Interviewer: The target is the bacterial ribosomal silencing factor RsfS: MGRITPKRKSGASSASSSALKGAKIRVSRRAVKPAPRKPAPPASQALARDIAGLALTKKAFDVTVMDMRGLSAATDFFVLASAATDIQAKAVVRAIADGLRPKGVRSCHVEGLEHARWILMDYVDVVVHVMQPRVRDYYGLEELWADAPREEVRD

The starting design is a 64-residue minibinder: MIEREIIISLDNPTEEEIEEAKEKAYEIIPEVEEEEEKRGYRPPLVLVRVHPKEGMVRAIVIFA

The predicted pose of the binder on its target:
């Protein structure tokens, strides 16, 4: 699988530009530098660690928190977790969602749930990646951000 | 590694305007992907986010 893409409609666009007349559209490009300084721990690190712990309750493995601050504009932390099967990956995702819901924390987006080879949960300050091991090795997010400080989370 | 960011800013948007901005971001993403493919990059990650209080739809595409 070459990439994860968001779920889309069939591409039939109404071209309804009138609804966007007041919109300002900016498209930027940035080269990501490999060697950031060590950042101070942020409030969102506790969320990343909570998510990692919830993943472990469904026996996710190789659970890793990556500090993305200064390396990517996308988020503050990645949480990576491996699940051996699609059934386990979905159980991990459900455990995370259910554990955070009583705290009033909800993802703004979930991708890849149908096939569950790579499930993404976007908690804005934390992006969660639940992947089967072969998919995790193939995409190599840890290698792409090799300079990111990281913590392996074990039970 | 290259990050491309698409920001669509709206003044006090309705739900309809936010949904149309999301659709617009999804239309722009292939153009950005094509530009970076010509440079030899391929995207492993696409994020599309909605920030309603700030009137913003933000798409982030990361290329390797």
């Amino acid at each position: 699988m070459g990439r994860i893409t968001p779920k889309r409609k069939s591409g039939a666009s109404s071209a309804s530009s009138s609804a966007l007349k007041g919109a300002k559209i900016r498209v930027s490009r940035r080269a990501v530098k490999p060697a950031p300084r060590k950042p101070a721990p942020p409030a969102s690190q506790a969320l990343a660690r909570d998510i990692a712990g919830l993943a472990l309750t469904k026996k996710a493995f190789d659970v890793t928190v990556m500090d993305m601050r200064g390396l990517s504009a996308a988020t503050d932390f990645f949480v990576l977790a491996s699940a051996a099967t699609d059934i386990q990956a979905k159980a991990v995702v459900r455990a995370i969602a259910d554990g955070l819901r009583p705290k009033g924390v909800r993802s703004c987006h979930v991708e890849g749930l149908e096939h569950a080879r790579w499930i993404l949960m976007d908690y804005v300050d934390v992006v969660v990646h639940v992947m089967q091991p072969r998919v995790r090795d193939y995409y190599g997010l840890e290698e792409l951000w090799a300079d990111a400080p990281r913590e392996e989370v074990r039970d | 590694m290259i990050e491309r960011e698409i920001i669509i800013s709206l003044d006090n948007p309705t739900e309809e305007e936010i949904e149309e901005a999301k659709e617009k971001a999804y239309e722009i993403i292939p153009e950005v992907e094509e530009e970076e493919e010509k440079r030899g990059y391929r995207p492993p990650l696409v994020l599309v986010r909605v920030h309603p209080k700030e009137g913003m739809v933000r798409a982030i595409v990361i290329f390797a």

Where do they meet?

Designer: The binder's first strand pairs with the target's K24 to S28 strand. Its helix lies by the target's L20 and R29, and its other strands cover a surface including L120, D122, L144 and W145. Every structure and outcome here is computed, so the effects are plausible but unverified.

Interviewer: The first round changes the binder's E to K at position 5 and L to V at position 10.

Designer: The glutamate's backbone pairs with target S28, and the leucine touches target A23. Predicted affinity falls sharply, with no reliable placement of the binder. A positive charge may suit this arginine-rich stretch poorly, but either substitution could be responsible.

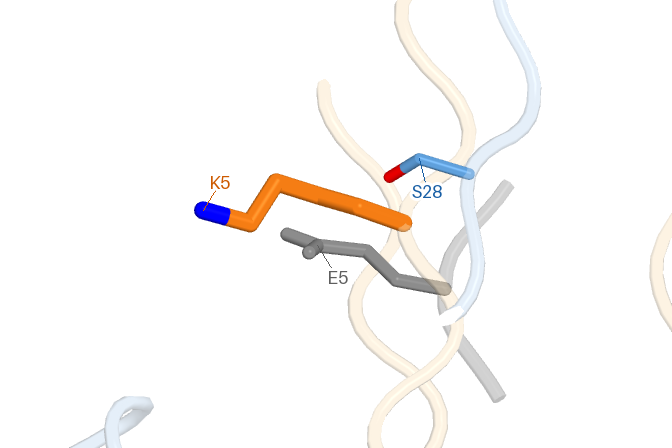
E to K at position 5 near S28, with the old side chain gray, the new one orange and target residues blue. Here and below, any dashes link polar atoms that lie close in one sampled model; only those that persist from model to model count as bonds in the text.

Interviewer: What about E to V at position 36?

Designer: This helix glutamate forms a salt bridge with target R29. The variant is a much poorer predicted binder, and its pose is uncertain. Valine cannot pair with arginine and is less comfortable in helices; either could matter.

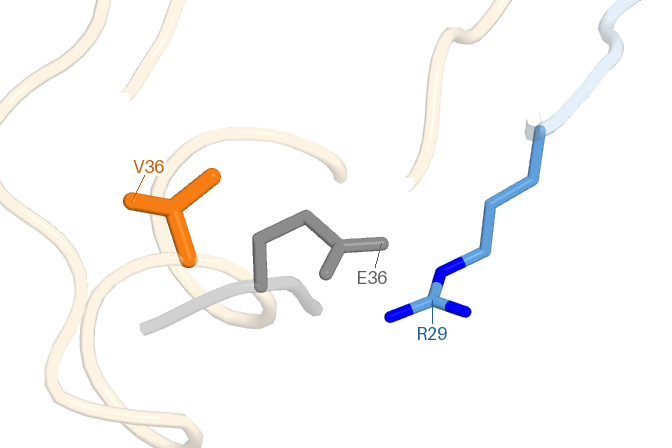
E to V at position 36, overlaid on the earlier pose beside target R29.

Interviewer: And E to L at position 5, with A to S at position 21?

Designer: The glutamate pairs with target S28, while the alanine grazes target L20. This ranks far lower, without a dependable pose. Both variants at position 5 remove a negative charge, which may matter, though neither is tested alone.

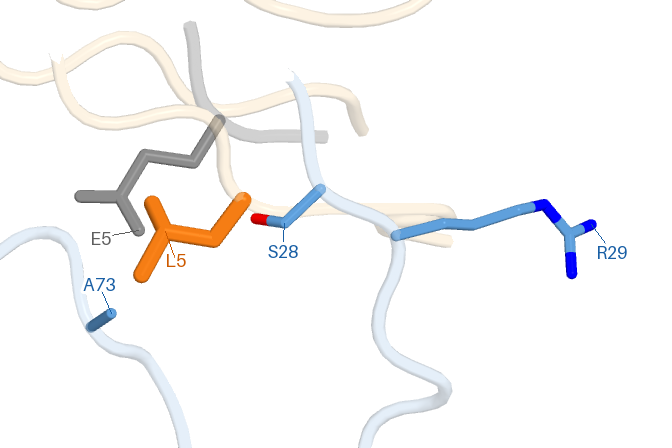
E to L at position 5, overlaid on the earlier pose near target S28, R29 and A73.

Interviewer: Next, E to D at position 3 and R to F at position 39?

Designer: The glutamate pairs with the backbone of target R30, touches V32, and hydrogen-bonds to S72 and A73. The arginine sits near target R29, a like charge. Predicted affinity is lower and the placement unclear. Aspartate may be too short, but the phenylalanine could also contribute.

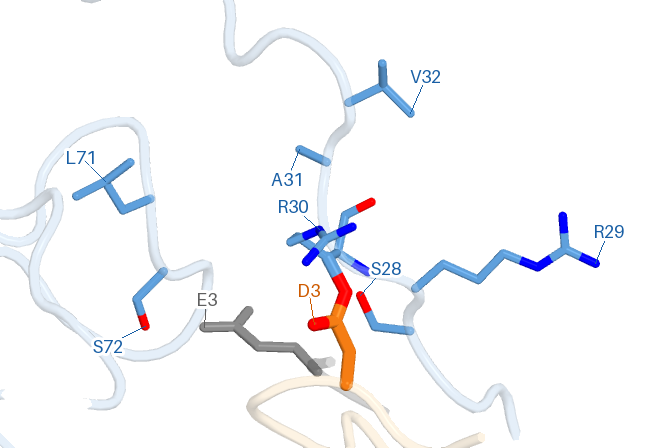
E to D at position 3, with target R30, V32 and S72.

Interviewer: What does P to F at position 43 do?

Designer: The proline, on the second strand, only brushes target G2. The substitution is predicted to strengthen binding and enters the working design. Phenylalanine rests against target Y139, probably supplying nonpolar contact beyond proline's reach.

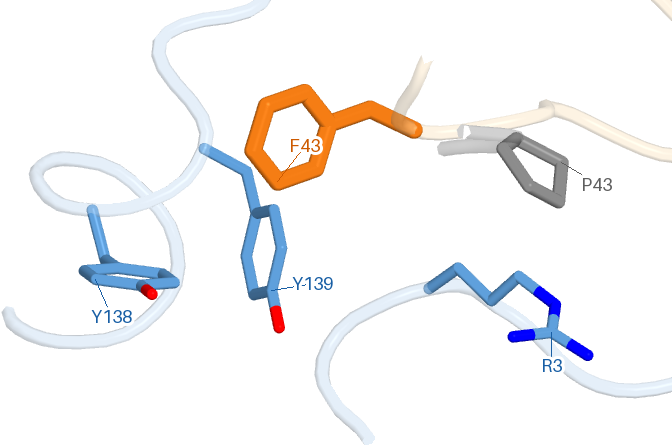
P to F at position 43, with target R3, Y138 and Y139.

Interviewer: Then S to R at position 9, with E to D at position 33?

Designer: The serine's backbone pairs with target K24, and the glutamate makes a salt bridge with target R3. The variant ranks far below the working design, with no trustworthy pose. Arginine may be repelled by target K24 and R26, or aspartate may fall short of its partner.

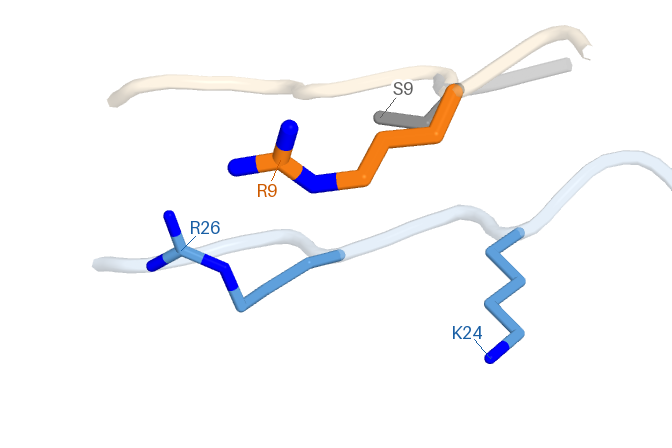
S to R at position 9, beside target K24 and R26.

Interviewer: How about E to M at position 17?

Designer: This helix residue hardly meets target L20. Predicted affinity is essentially unchanged, so the glutamate stays. Methionine touches target A19 and binder A64 reaches W145, but binder E33 loses its bridge to target R3. These shifts may cancel.

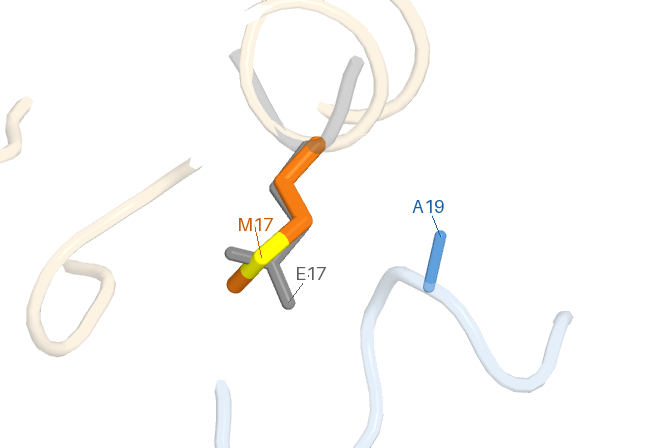
E to M at position 17, beside target A19.

Interviewer: And E to W at position 3?

Designer: That glutamate hydrogen-bonds to target S72 and the A73 backbone. Predicted affinity falls steeply, and no convincing pose emerges. Tryptophan is bulky and probably cannot reproduce the carboxylate's bonds.

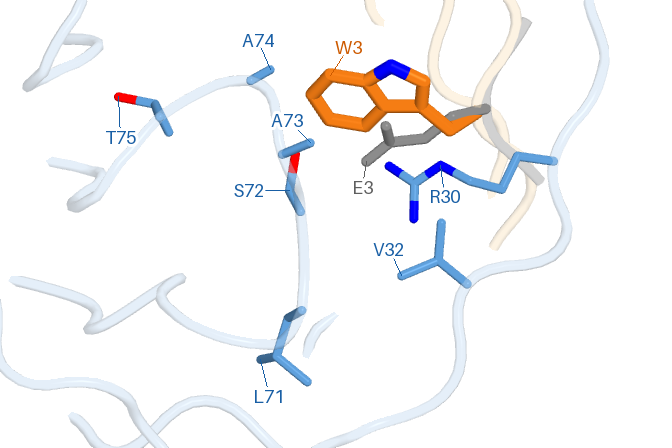
E to W at position 3, overlaid on the earlier pose near target R30, S72 and A73.

Interviewer: What happens with L to A at position 45?

Designer: Leucine lies against target F78 and H129. The substitution is predicted to weaken binding greatly, leaving the placement unresolved. Alanine likely leaves a gap beside those rings.

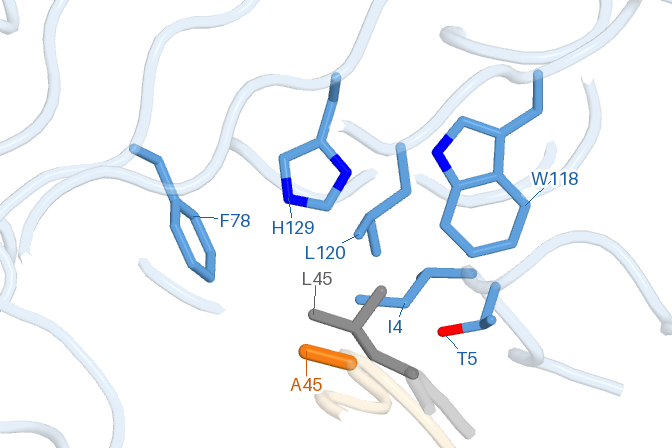
L to A at position 45, with target F78, W118, L120 and H129.

Interviewer: Now E to I at position 3, with I to L at position 8?

Designer: The glutamate bonds to target S72 and A73, and the isoleucine contacts target I25. This is a far poorer predicted binder, lacking a credible pose. Losing those hydrogen bonds could explain it, though the effect at position 8 cannot be separated.

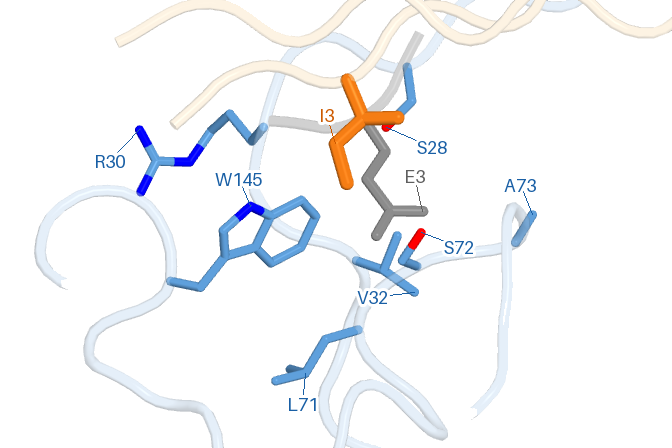
E to I at position 3, with target R30, V32, S72 and A73.

Interviewer: And E to N at position 3?

Designer: The same bonds to target S72 and A73 are involved. It ranks much lower, and its placement is doubtful. Asparagine is polar but shorter and neutral, so polarity alone seems insufficient.

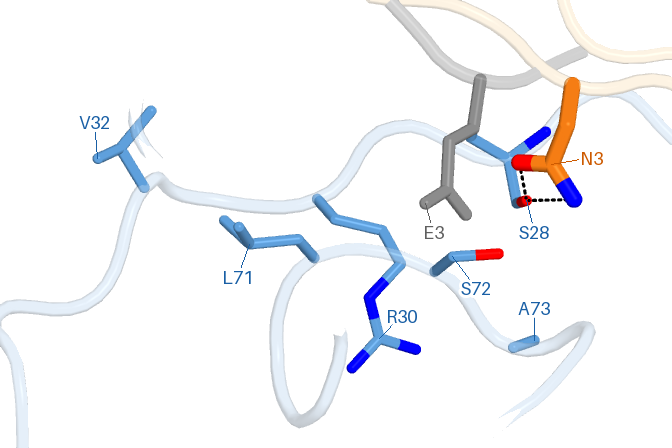
E to N at position 3, with target R30, S72 and A73.

Interviewer: What about P to I at position 44?

Designer: The proline has no lasting target contact. Predicted affinity rises, and the working design takes the isoleucine, which meets target L144. Binder F43 shifts from target Y139 to R3 and binder V46 reaches T5, while binder L45 leaves F78. A nonpolar, strand-favoring residue plausibly seats this segment better.

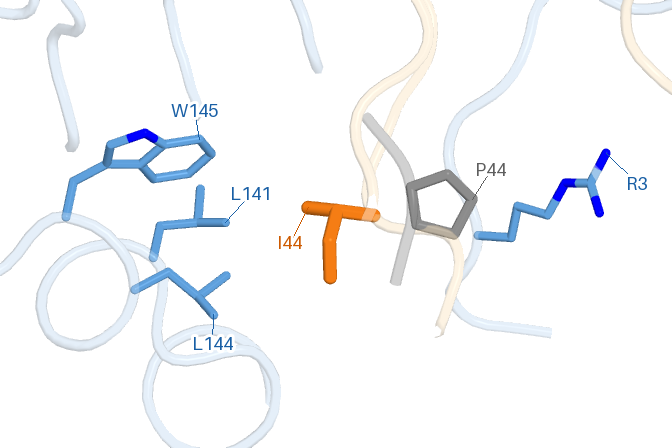
P to I at position 44, with target L141, L144 and W145.

Interviewer: Next, F to I at position 43 and R to M at position 49?

Designer: Phenylalanine contacts target R3, I4 and T5. Arginine bridges to target D122 and hydrogen-bonds to the A74 and V124 backbones. Predicted affinity is far lower, with no settled pose. Methionine cannot replace that polar network, though losing the ring may also count.

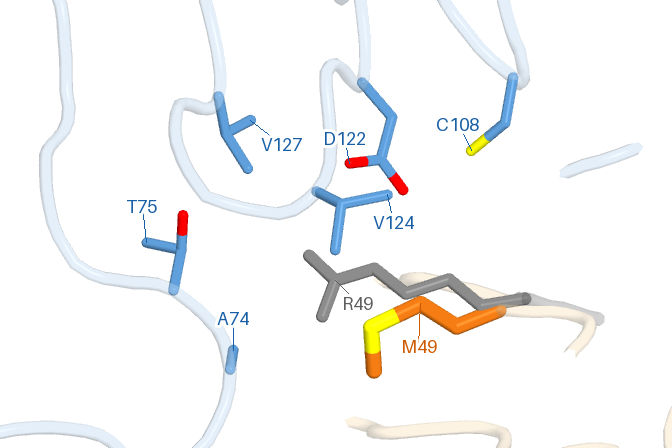
R to M at position 49, overlaid on the earlier pose near target A74, D122 and V124.

Interviewer: And E to V at position 3?

Designer: Besides bonding to target S72 and A73, the glutamate now forms a salt bridge with R30. Predicted affinity drops heavily. Valine keeps the backbone pairing and the target V32 contact but loses the polar side-chain interactions. Together, the variants here suggest that glutamate's reach and charge both matter.

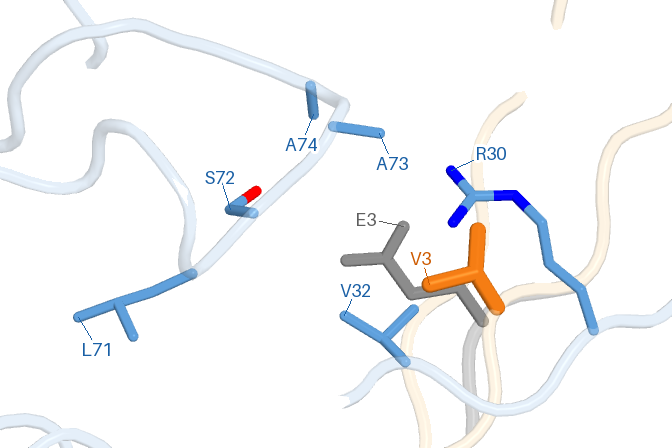
E to V at position 3, with target R30, V32, S72 and A73.

Interviewer: What about M to P at position 1, with I to V at position 29?

Designer: Methionine pairs with the backbone of target V32 and touches L144 and W145; the isoleucine has no persistent target contact. The result is a better predicted binder, and both substitutions join the working design. Proline keeps L144 and W145 without the backbone bond, and valine stays off the interface. Binder L45 gains target W118, while binder E3 loses its backbone bond and salt bridge to R30. The contacts don't clearly explain the gain, and neither substitution can be credited alone.

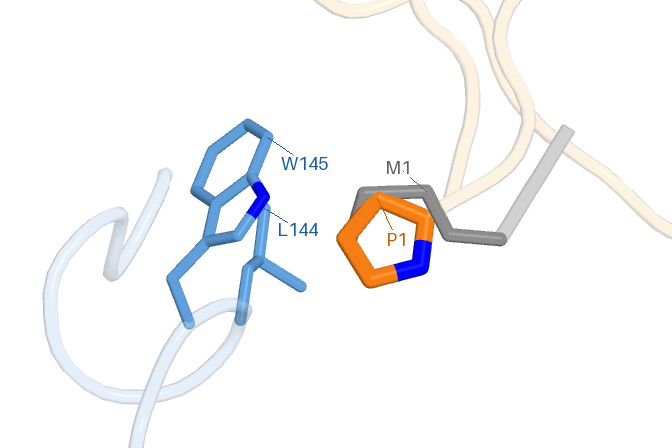
M to P at position 1, with target L144 and W145.

Interviewer: And L to K at position 47?

Designer: Leucine sits against target L120, D122 and V127. The substitution is predicted to weaken binding severely. Lysine leaves L120 and V127 and bonds to the target's A74 and V124 backbones, while binder R49 loses its A74 bond. It probably sacrifices nonpolar contact and competes with that arginine.

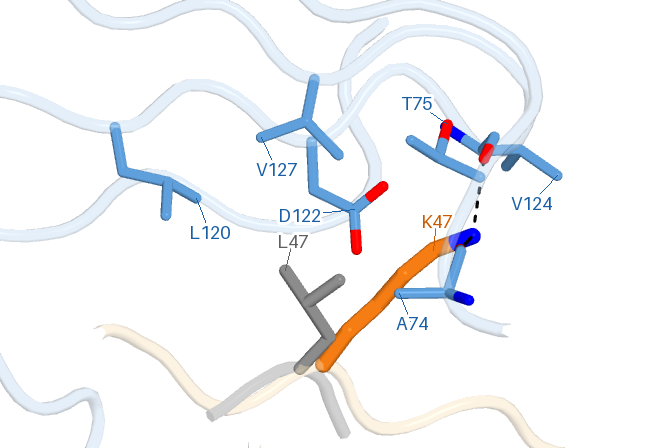
L to K at position 47, with target A74, L120, D122, V124 and V127.

Interviewer: Which design comes out best?

Designer: The one combining P to F at position 43, P to I at position 44, M to P at position 1 and I to V at position 29. It ranks far higher than the start, with a confidently modelled interface.

Its sequence is: PIEREIIISLDNPTEEEIEEAKEKAYEIVPEVEEEEEKRGYRFILVLVRVHPKEGMVRAIVIFA

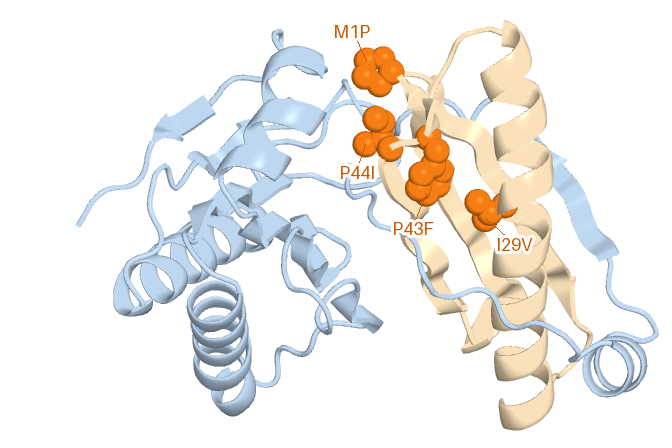
The final complex, with the target pale blue, the binder pale orange and side chains that differ from the start as orange spheres.

Interviewer: So what does this target want from a binder?

Designer: The predictions favor a first strand paired along target K24 to S28, with glutamate at position 3 reaching target S72 and A73. On the second strand they favor large nonpolar side chains: phenylalanine at 43, isoleucine at 44 against target L144, and leucines at 45 and 47 over target W118, L120 and V127. Arginine at 49 appears suited to target D122, though it is only changed alongside another residue.

They argue against replacing the glutamate at 3, putting valine at 36, shrinking 45 or charging 47. More tentatively, they disfavor removing the negative charge at 5 or adding a positive one at 9, beside the target's basic strand.